The binder covers a patch of human signal-regulatory protein delta where an exposed strand edge runs beside hydrophobic side chains and several lysines. All structures here are models, and whether a change strengthens, weakens or maintains binding is decided by computation, not measurement.

Target sequence: FHVQQTEMSQTVSTGESIILSCSVPNTLPNGPVLWFKGTGPNRKLIYNFKQGNFPRVKEIGDTTKPGNTDFSTRIREISLADAGTYYCVKFIKGRAIKEYQSGRGTQVFVTEQNPRPPKNRPAGRAGSRAHHDAHTCLSALPERNSTNYFVQPCCCLRLLGLTGLLSK

Starting minibinder, 63 residues: MSDEDFPEIFQFMAEGGQNFTFLSKEQHKDYVERRYRSPSGRVYVVREDKNGRLEIARDEEAQ

The binder's first helix lies across target Leu34, Phe91 and Ile97, while its fourth strand pairs with the target backbone at Ile97 and Glu99. Each round modifies the reference, the best design so far.

Round 1 makes E61D at a loop glutamate with no lasting target contact. Predicted binding is about the same, and the reference stands. The aspartate only grazes target Arg95, apparently too lightly to matter here.

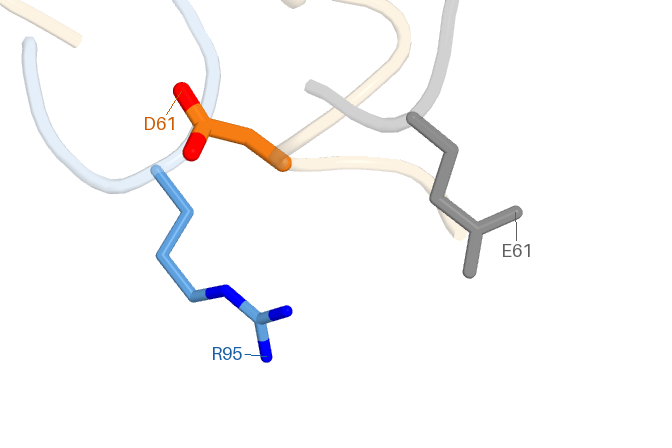
E61D near target Arg95, with the old binder overlaid on the new pose; old side chains are gray, new ones orange and target residues blue. Only one of the repeated predictions is pictured each time, with dashes for its possible hydrogen bonds; the text follows the consensus of the predictions, so the two can differ.

Round 2 tries F10L, replacing a helix phenylalanine that rests against target Pro32, Leu34, Asn48 and Lys50. It scores about level with the reference and is not kept. Leucine retains only target Leu34, suggesting that a smaller hydrophobic group suffices.

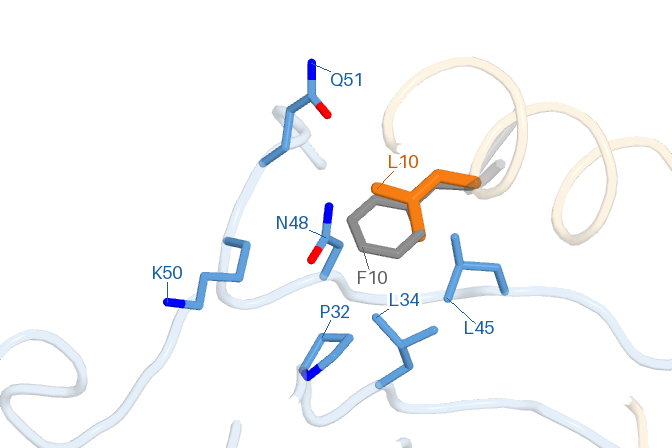
F10L among target Pro32, Leu34, Asn48 and Lys50.

Round 3 combines E48M/G52F/I56V. Binder Glu48 touches target Pro41, Gly52 brushes it, and Ile56 pairs with the target Ile97 backbone. Predicted affinity hardly moves, so the reference stays. In a shifted pose, Met48 adds target Leu162 and Leu166, Phe52 covers target Gly40 and Pro41, and Val56 keeps the pairing. Binder Ile9 leaves target Ile97, perhaps offsetting these additions.

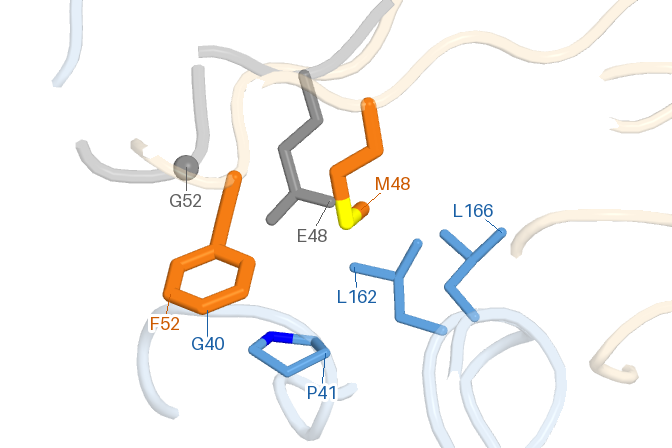
G52F and E48M with target Gly40, Pro41, Leu162 and Leu166.

Round 4 introduces F22W in the first strand, where phenylalanine has no regular target partner. The variant underperforms in silico and is dropped. Tryptophan reaches target Lys168, but the binder moves and its Met1 loses a backbone hydrogen bond to target Gly94, possibly a poor exchange.

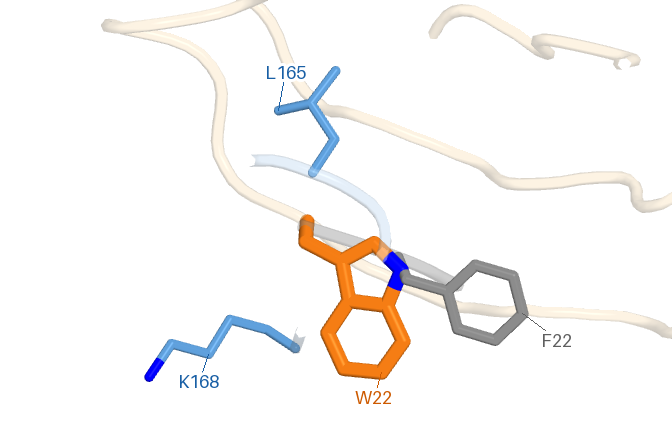
F22W beside target Leu165 and Lys168.

Round 5 tests F6Q/G17I/E48F. Binder Phe6 leans on target Lys93 and Ile97, Glu48 meets target Pro41, and loop Gly17 has no consistent contact. Predicted binding is far weaker, and nothing carries forward. No reliable pose emerges to show which change is responsible.

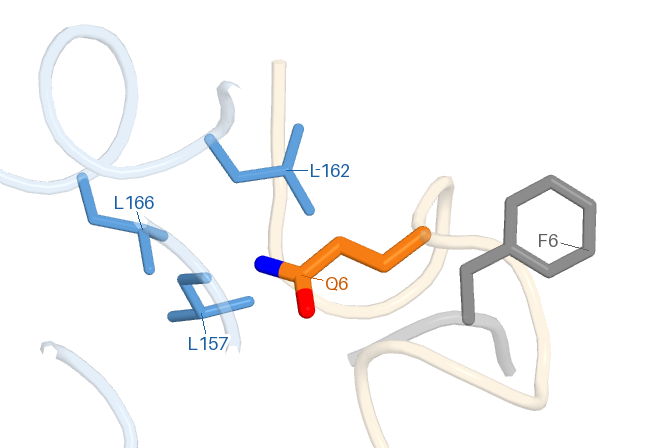
F6Q with target Leu157, Leu162 and Leu166, old binder overlaid on the new pose.

Round 6 makes G16F at a loop glycine without a steady target partner. Predicted affinity falls, and glycine stays. The binder's placement becomes uncertain, leaving the loss unexplained by contacts.

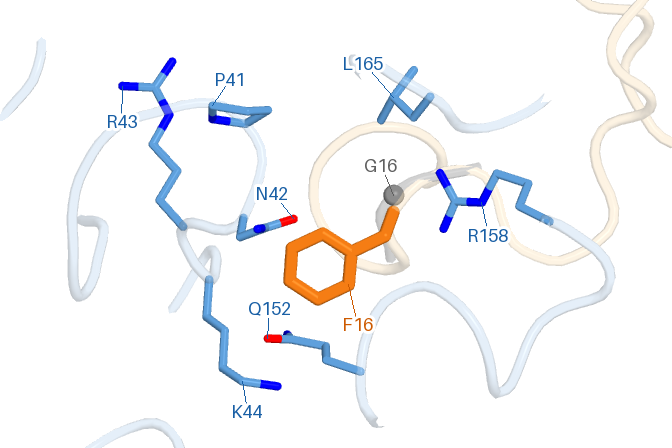
G16F in overlay, near target Pro41, Arg43 and Arg158.

Round 7 applies A14Q/E15N/Q18R around the end of the helix, where of these residues only Ala14 holds a contact, with target Leu45. The variant scores alongside the reference and is set aside. The pose shifts, and Gln14 adds target Phe54 and a hydrogen bond to the target Asn53 backbone, while Asn15 skims target Leu160. These additions bring no evident net benefit.

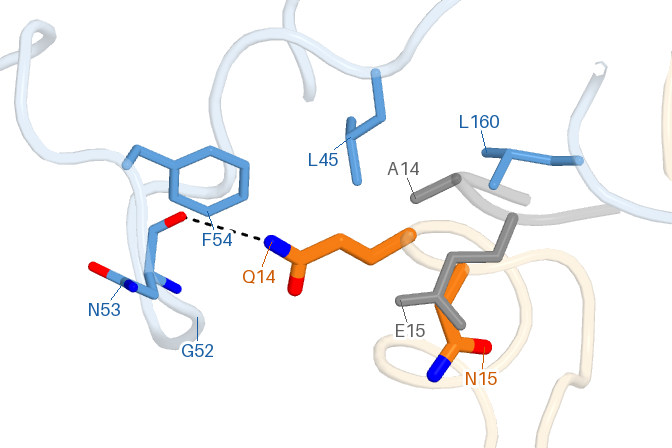
A14Q and E15N with target Leu45, Asn53, Phe54 and Leu160.

Round 8 tries F6E/G16N/Q18K. Binder Phe6 lies against target Lys93 and Ile97; the two loop residues lack stable contacts. Predicted binding is stronger, and this becomes the reference. Glu6 preserves the packing and forms salt bridges with target Lys50 and Lys93, while Asn16 and Lys18 remain unengaged. Charge pairing is the likeliest reason, though the changes are not tested separately.

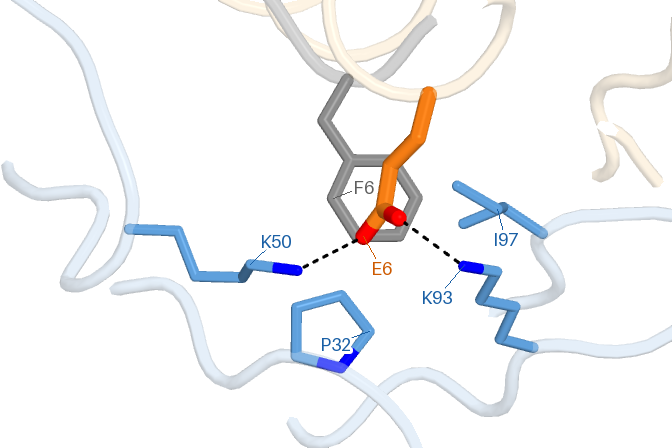
F6E among target Pro32, Lys50, Lys93 and Ile97.

Round 9 makes P7T/M13Y/L54W. Binder Pro7 hydrogen-bonds through its backbone to target Gln51, Met13 touches target Leu34 and Phe91, and Leu54 pairs with target Glu99. Predicted affinity is essentially unchanged, and the reference holds. As the pose shifts, Thr7 bonds to target Gln51 and Tyr13 to the target Ile97 backbone, but Trp54 loses its strand pairing. Gains and losses may cancel.

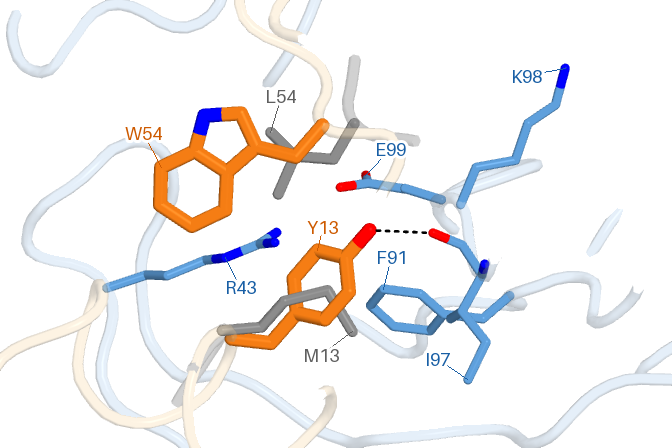
M13Y and L54W in overlay, with target Phe91, Ile97 and Glu99.

Round 10 tests M1E/N51D/A57Y. Binder Met1 nestles against the target stretch from Lys93 to Ile97, Asn51 grazes target Gly40, and Ala57 sits on target Ala96. The variant scores below the reference and is discarded. Tyr57 keeps its partner in an altered pose, but Glu1 and Asp51 find none. Losing the methionine's packing is a plausible cause.

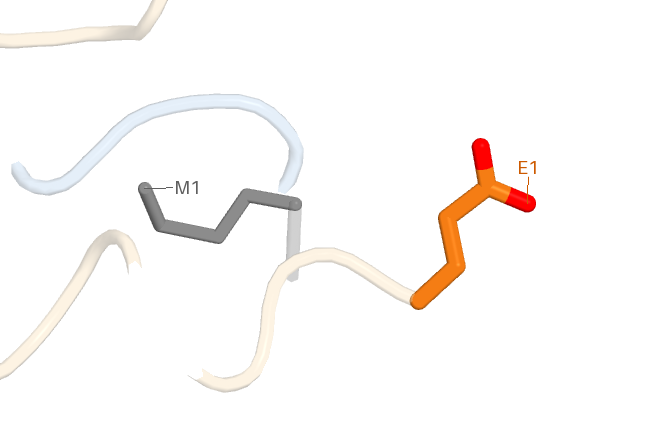
M1E in overlay, with no target residue near enough to draw.

Round 11 combines D3E/G52Y/R58E. Binder Asp3 forms a salt bridge with target Lys93, Gly52 lightly meets target Gly40, Pro41, Arg43 and Glu99, and Arg58 has no fixed partner. Predicted affinity falls sharply; the reference remains. Without a dependable pose, the cause is unresolved.

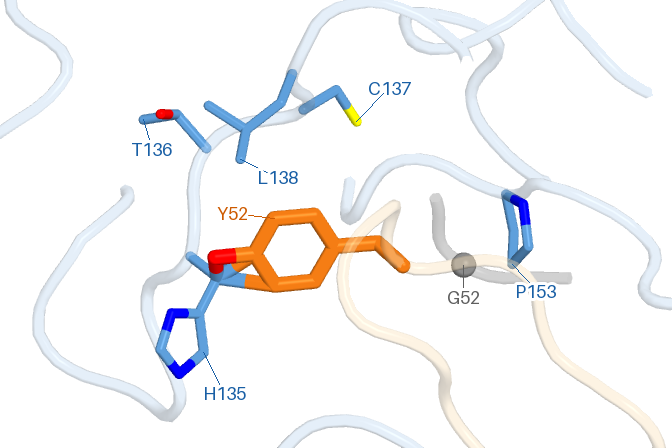
G52Y in overlay, near target His135, Cys137 and Leu138.

Round 12 alters the fourth strand with R53Y/E55M/A57W. Binder Arg53 contacts target Glu99, Glu55 contacts target Ala96 and Lys98, and Ala57 also meets target Ala96. The variant underperforms badly in silico and is dropped. No trustworthy placement results, although removing charges that complement target Glu99 and Lys98 could contribute.

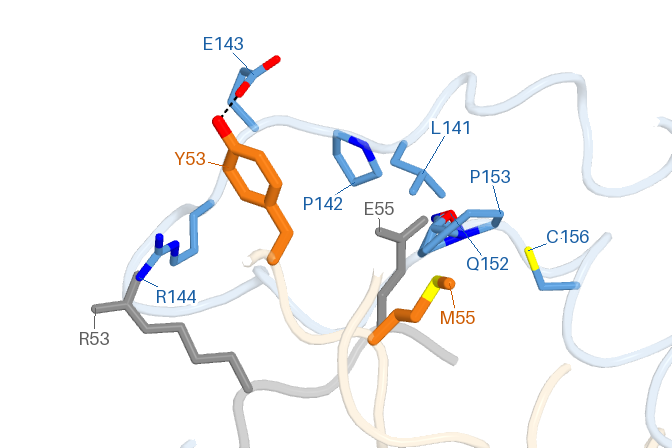
E55M and R53Y in overlay, near target Leu141, Glu143 and Arg144.

Round 13 makes A14Q/A57M/E61D. Binder Ala14 now only brushes target Leu45, Ala57 rests on target Ala96, and Glu61 is unengaged. Predicted binding is much stronger, and all three changes carry forward. Gln14 lies against target Leu45 and Phe54 and bonds to the target Asn53 backbone. Met57 stays on target Ala96, and Asp61 gains packing and a backbone hydrogen bond with target Arg95. A14Q and E61D both appear in earlier neutral rounds, so their value may depend on each other or on the surrounding sequence.

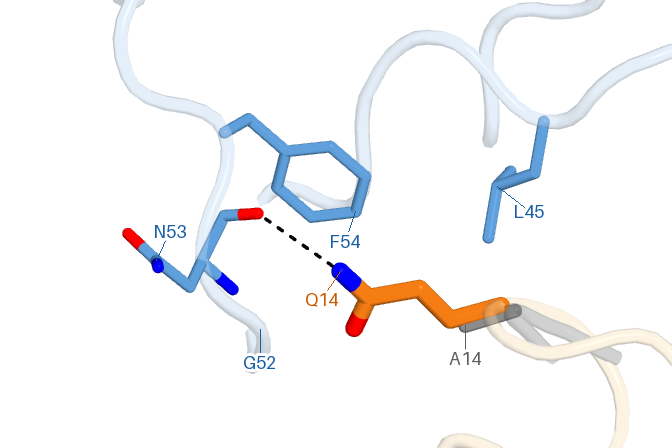
A14Q with target Leu45, Gly52, Asn53 and Phe54.

Round 14 applies M57A, reverting the residue on target Ala96. Predicted affinity holds about steady, and the reference keeps methionine. Alanine makes the same contact, which suggests that the preceding gain comes mainly from binder Gln14, Asp61 or both.

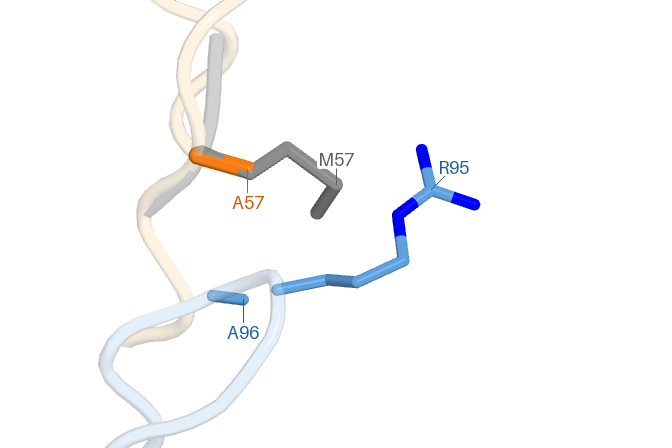
M57A in overlay, beside target Arg95 and Ala96.

Round 15 tries M1S/G52D/I56Y. Binder Met1 covers target Ala96 and Ile97, Gly52 skirts the target loop around Gly40, and Ile56 pairs with target Ile97. Predicted binding is weaker, so none is retained. Tyr56 adds target Phe91, but Ser1 disengages, the pose moves, and binder Glu6 loses its bridge to target Lys50. Either loss could matter.

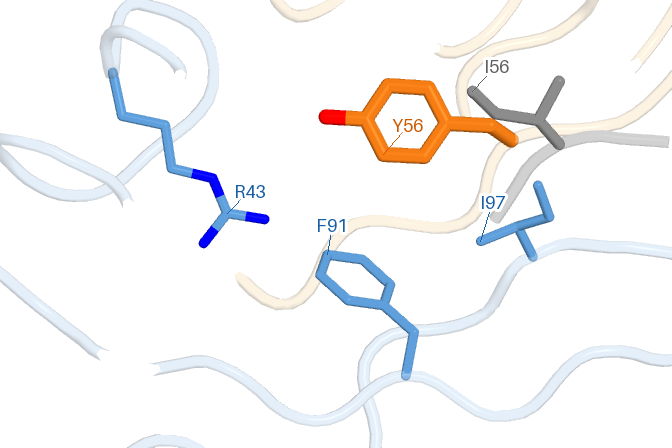
I56Y with target Arg43, Phe91 and Ile97.

Round 16 makes N51Q at a loop asparagine in faint contact with target Gly40. It scores slightly above the reference and replaces it. The glutamine has no persistent target partner, so contacts do not explain this small gain.

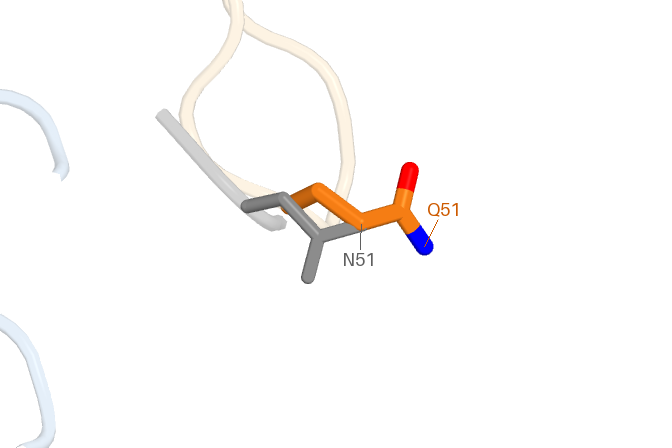
N51Q in overlay, with no target residue within drawing range.

Round 17 tests M1F, where methionine lies on target Lys93, Ala96 and Ile97. Predicted binding is comparable, and methionine stays. Phenylalanine keeps those partners and adds backbone hydrogen bonds with target Gly94 and Arg95. However, the shifted helix gives up packing on target Ile97 and Leu34, which may balance the gain.

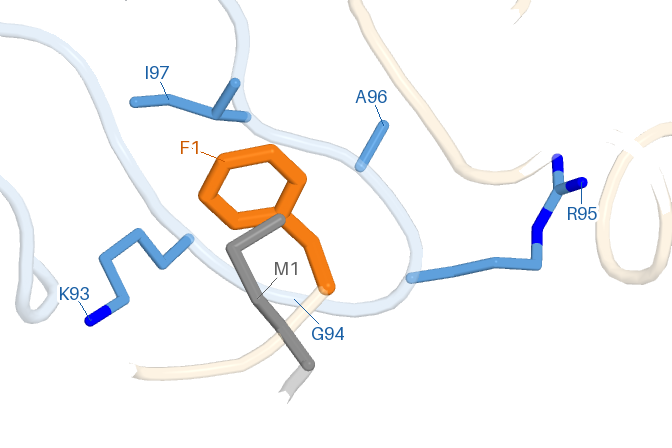
M1F along target Lys93 through Ile97.

Round 18 combines E6D/M13I/R34L. Binder Glu6 bridges target Lys50 and Lys93, Met13 touches target Leu34 and Phe91, and Arg34 in the second strand meets target Leu166. Predicted affinity falls steeply, and the variant is rejected. In a changed pose, Ile13 contacts target Phe36 and Phe91, and binder Leu34 meets target Thr163. Asp6 holds no contact; aspartate may be too short to span the lysines, though its effect is not isolated.

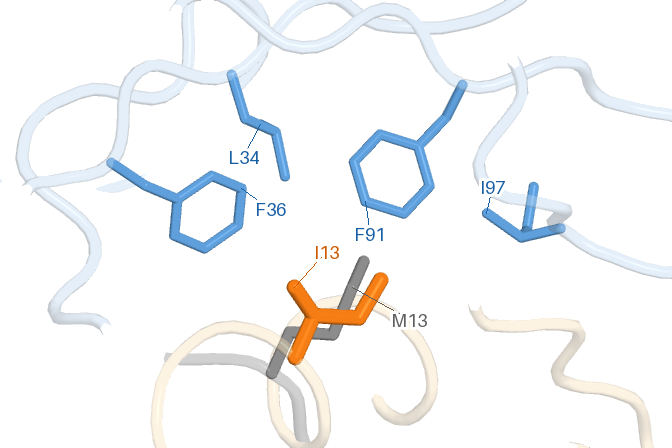
M13I among target Leu34, Phe36, Phe91 and Ile97.

Round 19 makes Q14K at the glutamine lying against target Leu45 and Phe54. It scores below the reference, so glutamine remains. Lysine keeps both partners and bonds to the target Asn53 backbone, but binder Pro7 and Phe10 lose contacts around target Lys50. A positive charge may sit poorly on this lysine-rich surface.

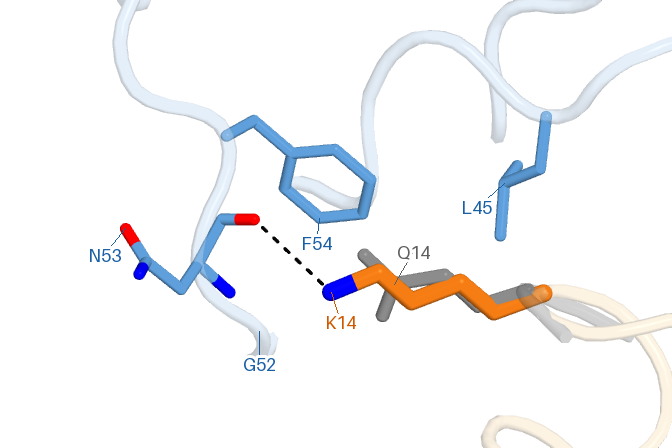
Q14K with target Leu45, Asn53 and Phe54.

The best design is the round 16 reference, carrying F6E/A14Q/G16N/Q18K/N51Q/A57M/E61D. Its predicted binding is far stronger than that of the start, and its interface is modelled with confidence.

Final sequence: MSDEDEPEIFQFMQENGKNFTFLSKEQHKDYVERRYRSPSGRVYVVREDKQGRLEIMRDEDAQ

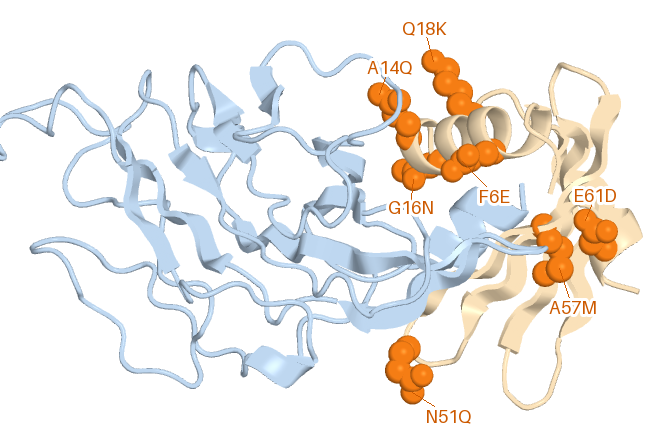
The whole final complex, target pale blue and binder pale orange, with side chains that differ from the start as orange spheres.

The predictions favor a binder helix with glutamate at position 6, long enough to reach target Lys50 and Lys93, and neutral glutamine at 14 against target Leu45 and Phe54. Hydrophobic side chains at binder positions 1, 9, 10 and 13 cover the patch around target Ile97, Pro32, Leu34 and Phe91. Binder positions 54 and 56 supply backbone pairing with target Glu99 and Ile97, supported by complementary charges at 53 and 55. Position 57 accepts alanine or methionine, and aspartate at 61 may help in combination.

Single changes argue against lysine at binder position 14, phenylalanine at 16 and tryptophan at 22. Grouped changes caution, less firmly, against a polar residue at 1, aspartate or glutamine at 6, and replacing the fourth strand's charges with hydrophobic bulk. Extra contacts that come with a shifted pose bring no rise in predicted affinity in these rounds.